Side-chain substitutions in a minibinder against an ArsR family regulator

The starting design was a 77-residue helical minibinder modelled against a bacterial ArsR family transcriptional regulator. Its second, third and fourth helices and their adjoining loops lay against a helical surface formed mostly by the C-terminal part of the target sequence.

Target sequence: MLALDAVGDPTRRKILETLFDGEKSSGEIVSRFNISAAAISQHLKVLREANLIQVRVEGQKRIHSLDYTGWREIQDWLDLAKRFWEGRLNALERELKANQRRKERDSK

Starting design: SIETFEDLKEFAKDAFNNYPKGVADFLYSVAYEGFKRIGKYDAADRIKWLKKAIKKETDPVLKTMYKIFLDATKANQ

Co-folded model of the target and the binder:
């Protein structure tokens, strides 16, 4: 699951946020950060390989936009993890709590 | 003693090797919050119920998390 790994980096999350209001050229993205264009280019490569952004060529410009394939993968994983984990953890905790109450009654 | 996120991550460092690093880091954070949440209950009770939960569980990620909880609880005794 490349998409979840890719969003672990704070800079990559901020790059994605710059695309929430529309597509941007590489230059427009670079202008928003205090790191080198080469570093931004490497981040964009990671995001593209994770299917979080897509690129089209328009003349001499590379235009970046959100790719919902990677975003849907993250959402699907988080939805499953939350529903599945919370249900299982809640059931286990209910059993531990009930046993603790029995032990407290028996010691009185 | 396994008390912090870093302790748990090091203790179980091989548990999620089949996942990319970001997915593994997320799974470690979920495991830590679960371990911390059940940590207020008696260790012997946690061991008993975790052994039952592991036997019953068919999801490999949840089973791995329960095994981490079991092994970490035993290590802290």
């Amino acid at each position: 699951m490349l998409a979840l790994d890719a969003v672990g980096d704070p800079t990559r999350r901020k790059i994605l946020e710059t695309l929430f209001d529309g597509e941007k050229s590489s230059g427009e993205i670079v202008s928003r950060f205090n790191i080198s264009a080469a570093a931004i280019s490497q981040h964009l490569k990671v995001l593209r390989e994770a299917n979080l952004i897509q690129v089209r060529v328009e003349g001499q410009k590379r235009i970046h936009s959100l790719d919902y394939t990677g975003w849907r993968e993250i959402q699907d994983w988080l939805d499953l993890a939350k529903r599945f984990w919370e249900g299982r953890l809640n059931a286990l905790e209910r059993e531990l709590k009930a046993n603790q109450r029995r032990k407290e009654r028996d010691s009185k | 003693s396994i008390e912090t996120f870093e302790d748990l991550k090091e203790f179980a460092k091989d548990a999620f090797n089949n996942y990319p690093k970001g997915v593994a880091d997320f799974l470690y954070s979920v495991a830590y919050e679960g371990f911390k949440r059940i940590g207020k209950y008696d260790a012997a009770d946690r061991i008993k119920w975790l052994k039952k939960a592991i036997k019953k569980e068919t999801d490999p990620v949840l089973k791995t998390m329960y095994k981490i909880f079991l092994d970490a609880t035993k290590a802290n005794q």

Binder residues V30, L62, M65 and F69 gathered around the target's W85, while I38, Y41, R46 and W49 surrounded its L96. Salt bridges joined binder R37 and K40 to target E93, binder D45 to target K103, and binder E57 to target R88. All structures and binding outcomes described here were predicted by computer, and none was measured. Each design was made from and compared with the best so far, called the current lead.

The substitution E57Q, in a binder loop, was predicted to be harmful. E57 had paired with target R88, and glutamine keeps the shape of glutamate without its charge. Loss of that salt bridge was the likely cause, although the variant could not be placed reliably on the target.

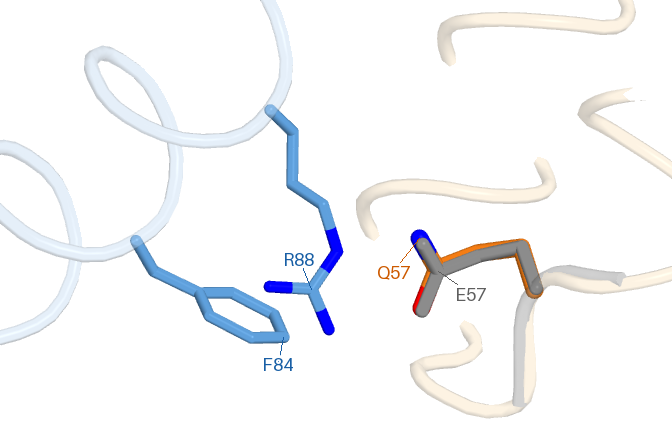
E57Q overlaid on the lead's pose near target F84 and R88, with the old side chain gray, the new one orange and target residues blue. Only one of the repeated predictions is pictured each time, with dashes for its possible hydrogen bonds; only those that persist from model to model count as bonds in the text.

With D42S + Y66R, predicted affinity fell. Loop residue D42 had only grazed target K103, and Y66 in helix 4 had lightly touched target W85 and R88. An arginine near R88 might be repelled, but the new pose was uncertain and neither substitution was tested alone.

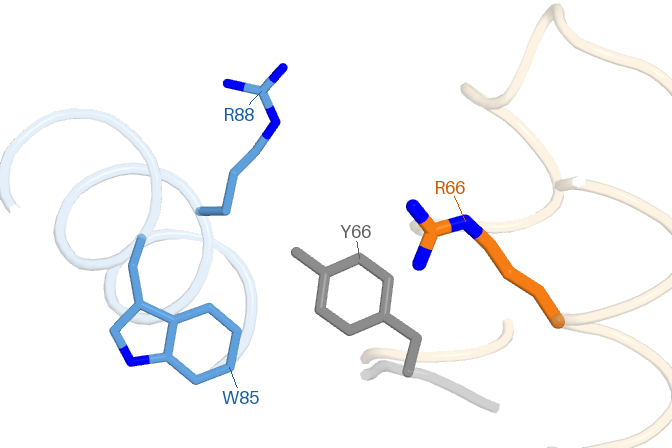
Y66R overlaid on the lead's pose beside target W85 and R88.

The Y41L + D45Q design was predicted to bind worse. Loop residue Y41 had hydrogen-bonded to target E93 and rested against L96, K97 and Q100, while D45 in helix 3 had engaged target N99 and K103. Leucine lacks the hydroxyl and glutamine the charge, so either loss could have mattered. No dependable pose emerged.

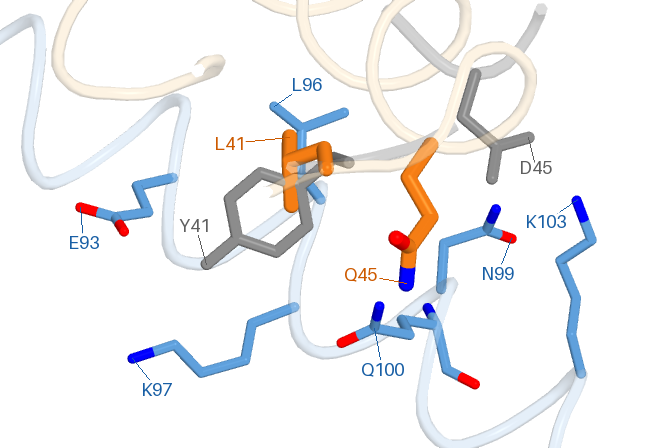
Y41L + D45Q on the lead's pose, with target E93, L96, K97, N99, Q100 and K103.

L62R, in helix 4, was predicted to destabilize the complex. The leucine had nestled against target W85 and R88. The arginine's contacts were unresolved, but it plausibly spoiled a nonpolar contact while bringing like charges together.

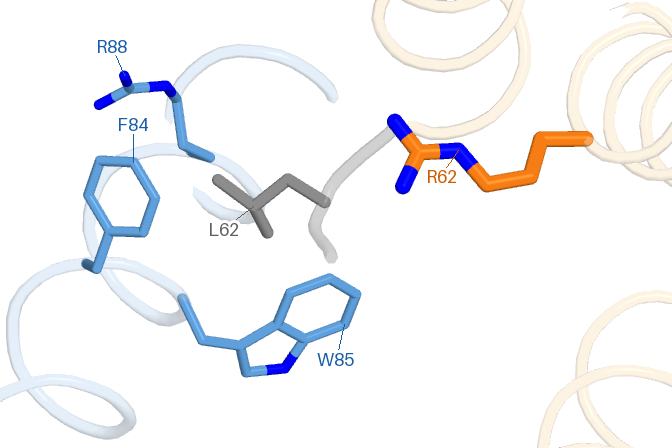
L62R on the lead's pose, near target F84, W85 and R88.

D45T lowered predicted affinity. Aspartate had supplied a hydrogen bond to target N99 and a salt bridge to K103. Threonine is neutral and branches at its beta carbon, which may suit neither these partners nor the binder's helix, though there was no reliable structure to confirm this.

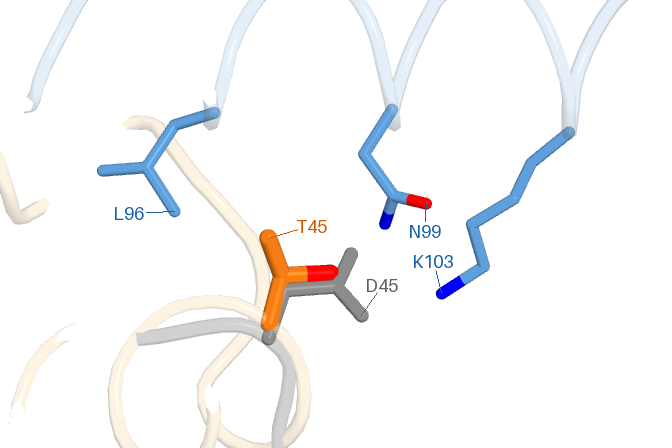
D45T on the lead's pose, near target L96, N99 and K103.

G22H + Y41T was predicted to weaken binding. G22 in helix 2 had made no consistent contact with the target, whereas Y41 had reached from target E93 to Q100. Threonine is probably too short to cover that surface, but with the pose uncertain and the substitutions combined, the histidine may also have contributed.

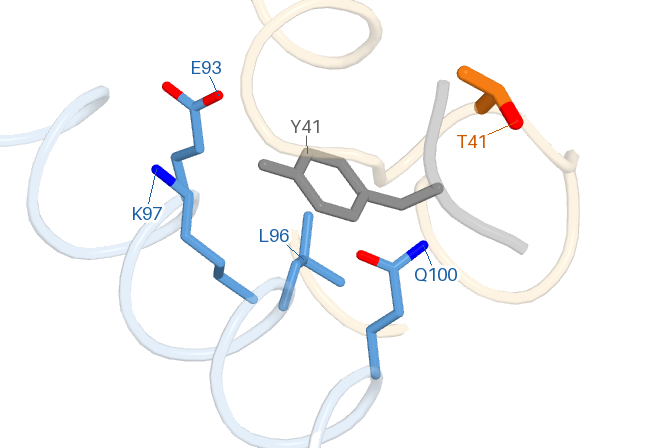
Y41T overlaid on the lead's pose among target E93, L96, K97 and Q100.

Y41H alone was also predicted to bind worse. Histidine offers a ring and can form hydrogen bonds, but has less reach than tyrosine. Although its placement was unclear, the result suggested that the full phenol side chain was needed to bond with target E93 while covering the neighboring residues.

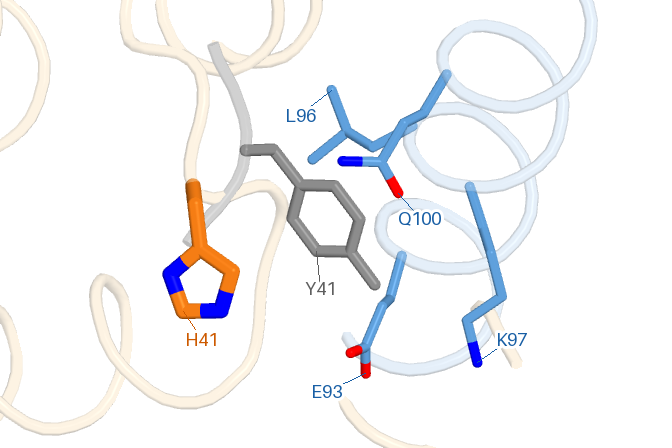
Y41H on the lead's pose, with target E93, L96, K97 and Q100.

F26L, in helix 2, was predicted to be harmless but no improvement. F26 had leaned on target W77 and L78. The variant gave no trustworthy pose, yet the aromatic ring appeared dispensable. The starting design remained the current lead.

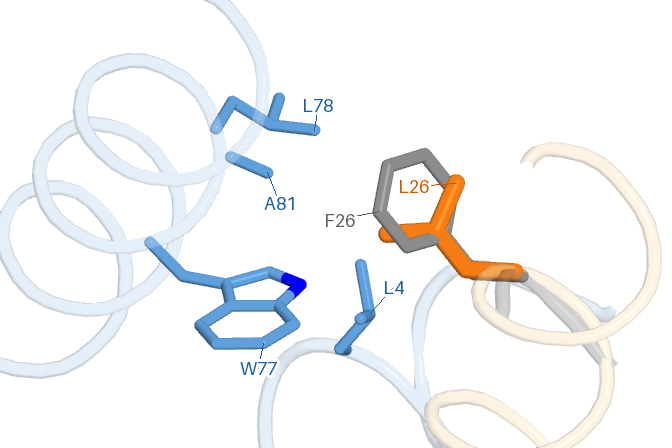
F26L on the lead's pose, near target L4, W77, L78 and A81.

With V30L, in helix 2, predicted affinity rose. Valine had touched only target W85. Leucine kept that contact, reached target K82 and formed a backbone hydrogen bond to W85, while binder I38 gained a contact with target L92. Leucine favors helices more than beta-branched valine does, so it may have helped this helix settle against the target. This design became the current lead.

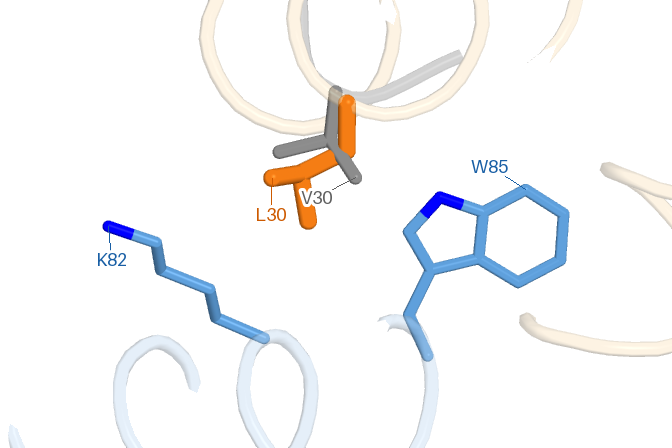
V30L near target K82 and W85, with the earlier binder overlaid on the new pose.

F26M left predicted binding about the same and was not kept. In the current lead, F26 lay against target L78 and K82, and methionine retained only L78. Again the ring seemed to contribute little.

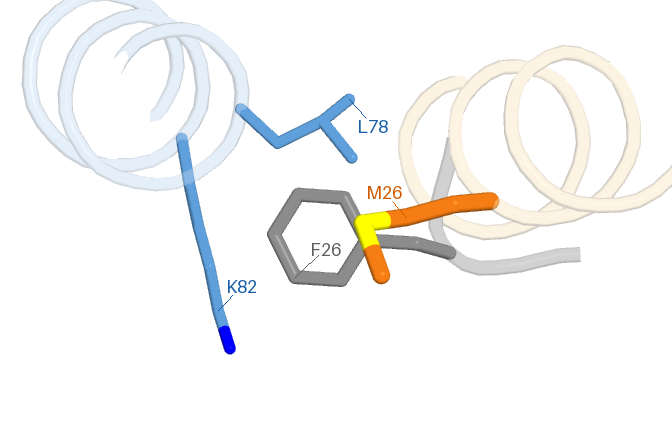
F26M beside target L78 and K82.

F69M, in helix 4, was predicted to stabilize the complex and was carried forward. Both side chains touched target W85 and L89. Elsewhere, binder R37 shifted its packing from target E93 to N90, binder W49 reached target N99, and binder R46 eased away from target L96. Flexible methionine may have fitted more comfortably, but these contacts did not clearly explain the gain.

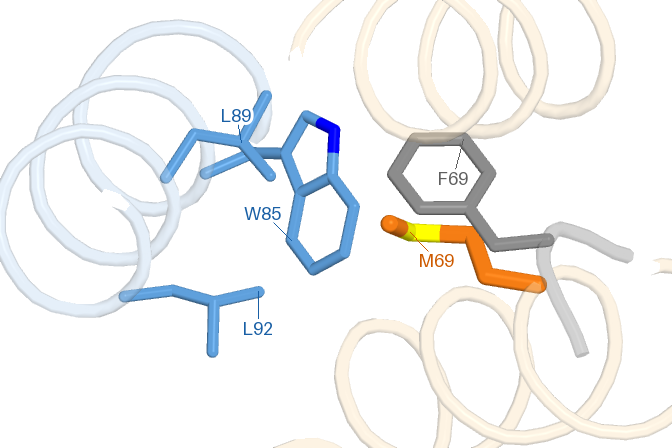
F69M with target W85, L89 and L92.

The F26E + L30I design was predicted to bind better and became the current lead. Glutamate preserved the contacts with target L78 and K82 and added a salt bridge to K82, while isoleucine reproduced the interactions of leucine. Binder Y19 and L27 also gained contacts with target W77 and L78, respectively. The new charge pair was an attractive explanation, but neither substitution was isolated, so the credit belonged to both together.

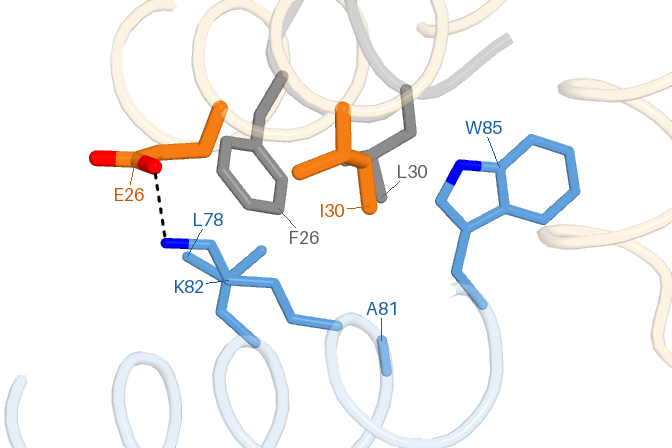
F26E + L30I with target L78, A81, K82 and W85.

R46I, in helix 3, made predicted affinity fall sharply. In this comparison both arginine and isoleucine touched target L96, and the differences lay elsewhere. Binder I30 lost its backbone hydrogen bond to target W85, and binder W49 and M69 parted from target N99 and L89, respectively. New contacts from binder R37 to target E93 and binder L50 to target L92 apparently did not compensate. A branched side chain here may have shifted how the whole binder sat.

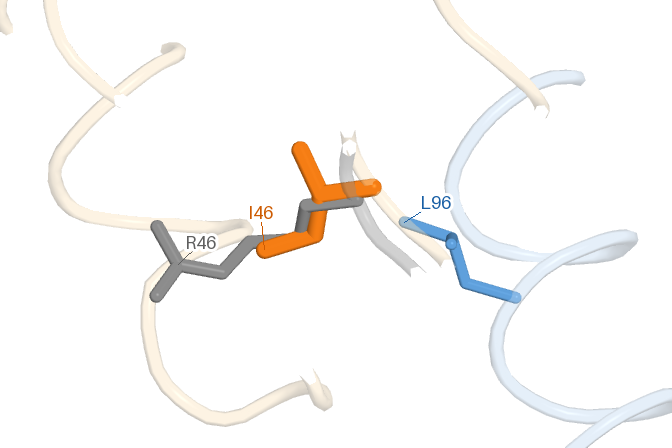
R46I beside target L96.

I38L, in helix 2, was predicted to be neutral and was set aside. Leucine kept target L92 and L96 and added E93, and binder W49 and L50 both reached target L92. Extra contacts did not by themselves raise predicted affinity.

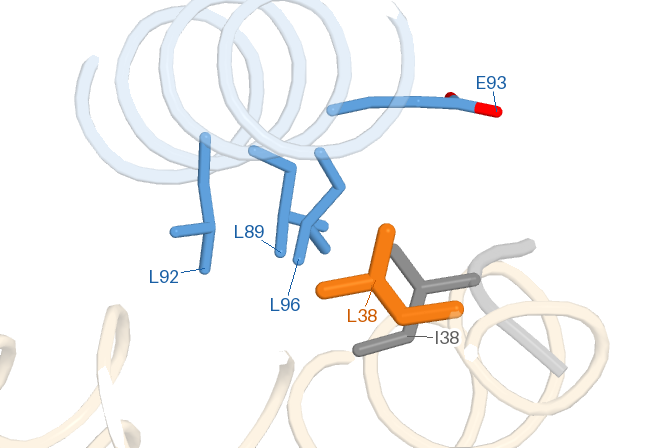
I38L among target L89, L92, E93 and L96.

D45E made little difference to predicted binding, and the current lead stood. Glutamate kept the hydrogen bond to target N99 and pressed against that residue, which binder W49 no longer touched, but it gave up the salt bridge to target K103. Set beside the earlier threonine result, this suggested that an acidic side chain able to reach N99 mattered more than that particular bridge.

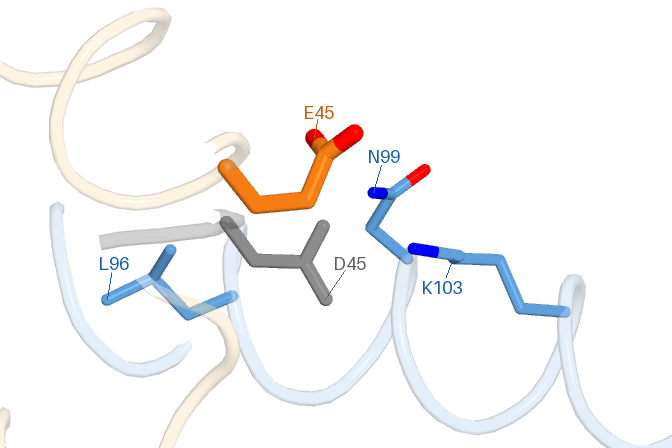
D45E with target L96, N99 and K103.

I30A was predicted to be helpful and gave the new current lead. Alanine shed the side-chain contacts with target K82 and W85 but retained the backbone hydrogen bond to W85. Bulk was therefore unlikely to be what this position needed. Both single substitutions here replaced a beta-branched residue with a good helix former, which pointed to backbone geometry as the common cause.

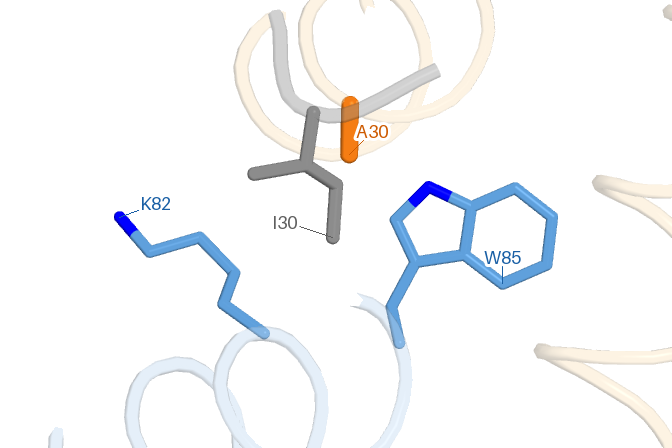
I30A beside target K82 and W85.

R37M, in helix 2, was predicted to destabilize the complex severely. Arginine had formed salt bridges with target E86 and E93, hydrogen-bonded to N90 and lain along L89. Methionine can mimic the nonpolar stem but not the charged tip, so the loss of this polar network was the probable cause. The variant could not be positioned with confidence.

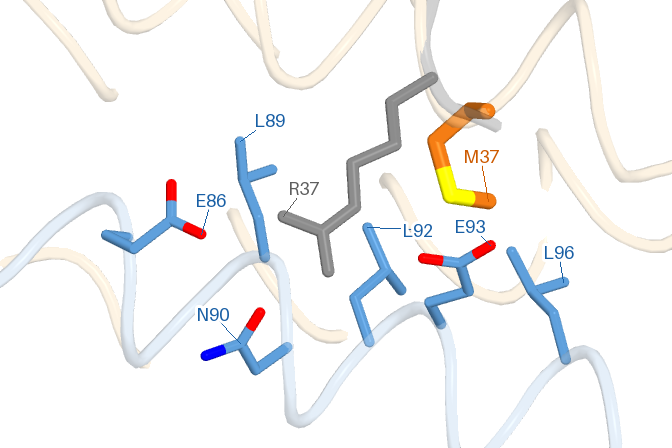
R37M on the lead's pose, with target E86, L89, N90, L92, E93 and L96.

The best design overall carried F26E + V30A + F69M relative to the start. It was predicted to bind far better than the starting design, and its interface was modelled with confidence.

Final design: SIETFEDLKEFAKDAFNNYPKGVADELYSAAYEGFKRIGKYDAADRIKWLKKAIKKETDPVLKTMYKIMLDATKANQ

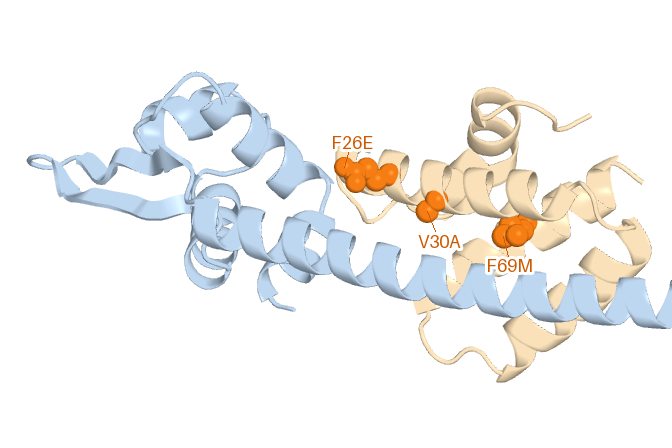
The final complex, with the target pale blue, the binder pale orange and the side chains changed by F26E + V30A + F69M as orange spheres.

The predictions favor a binder that covers the target's exposed nonpolar residues and pairs with the charges around them. Binder L62, M65, Y66 and M69 enclose target W85, with methionine preferred to phenylalanine at position 69, while binder I38, Y41 and W49 cover target L96. Position 38 accepts isoleucine or leucine. Position 30 does best with a helix-forming residue, alanine above all, that preserves the backbone hydrogen bond to target W85.

Around this core, the predictions favor arginine at binder position 37 for target E86 and E93, tyrosine at 41 for target E93, aspartate or glutamate at 45 for target N99, and glutamate at 57 for target R88. Position 26 is tolerant and can hold a glutamate facing target K82. The changes to avoid are removing the charge at binder positions 37 or 57, shortening Y41, placing beta-branched residues at 45 or 46, and bringing arginine close to target R88 at position 62 or possibly 66.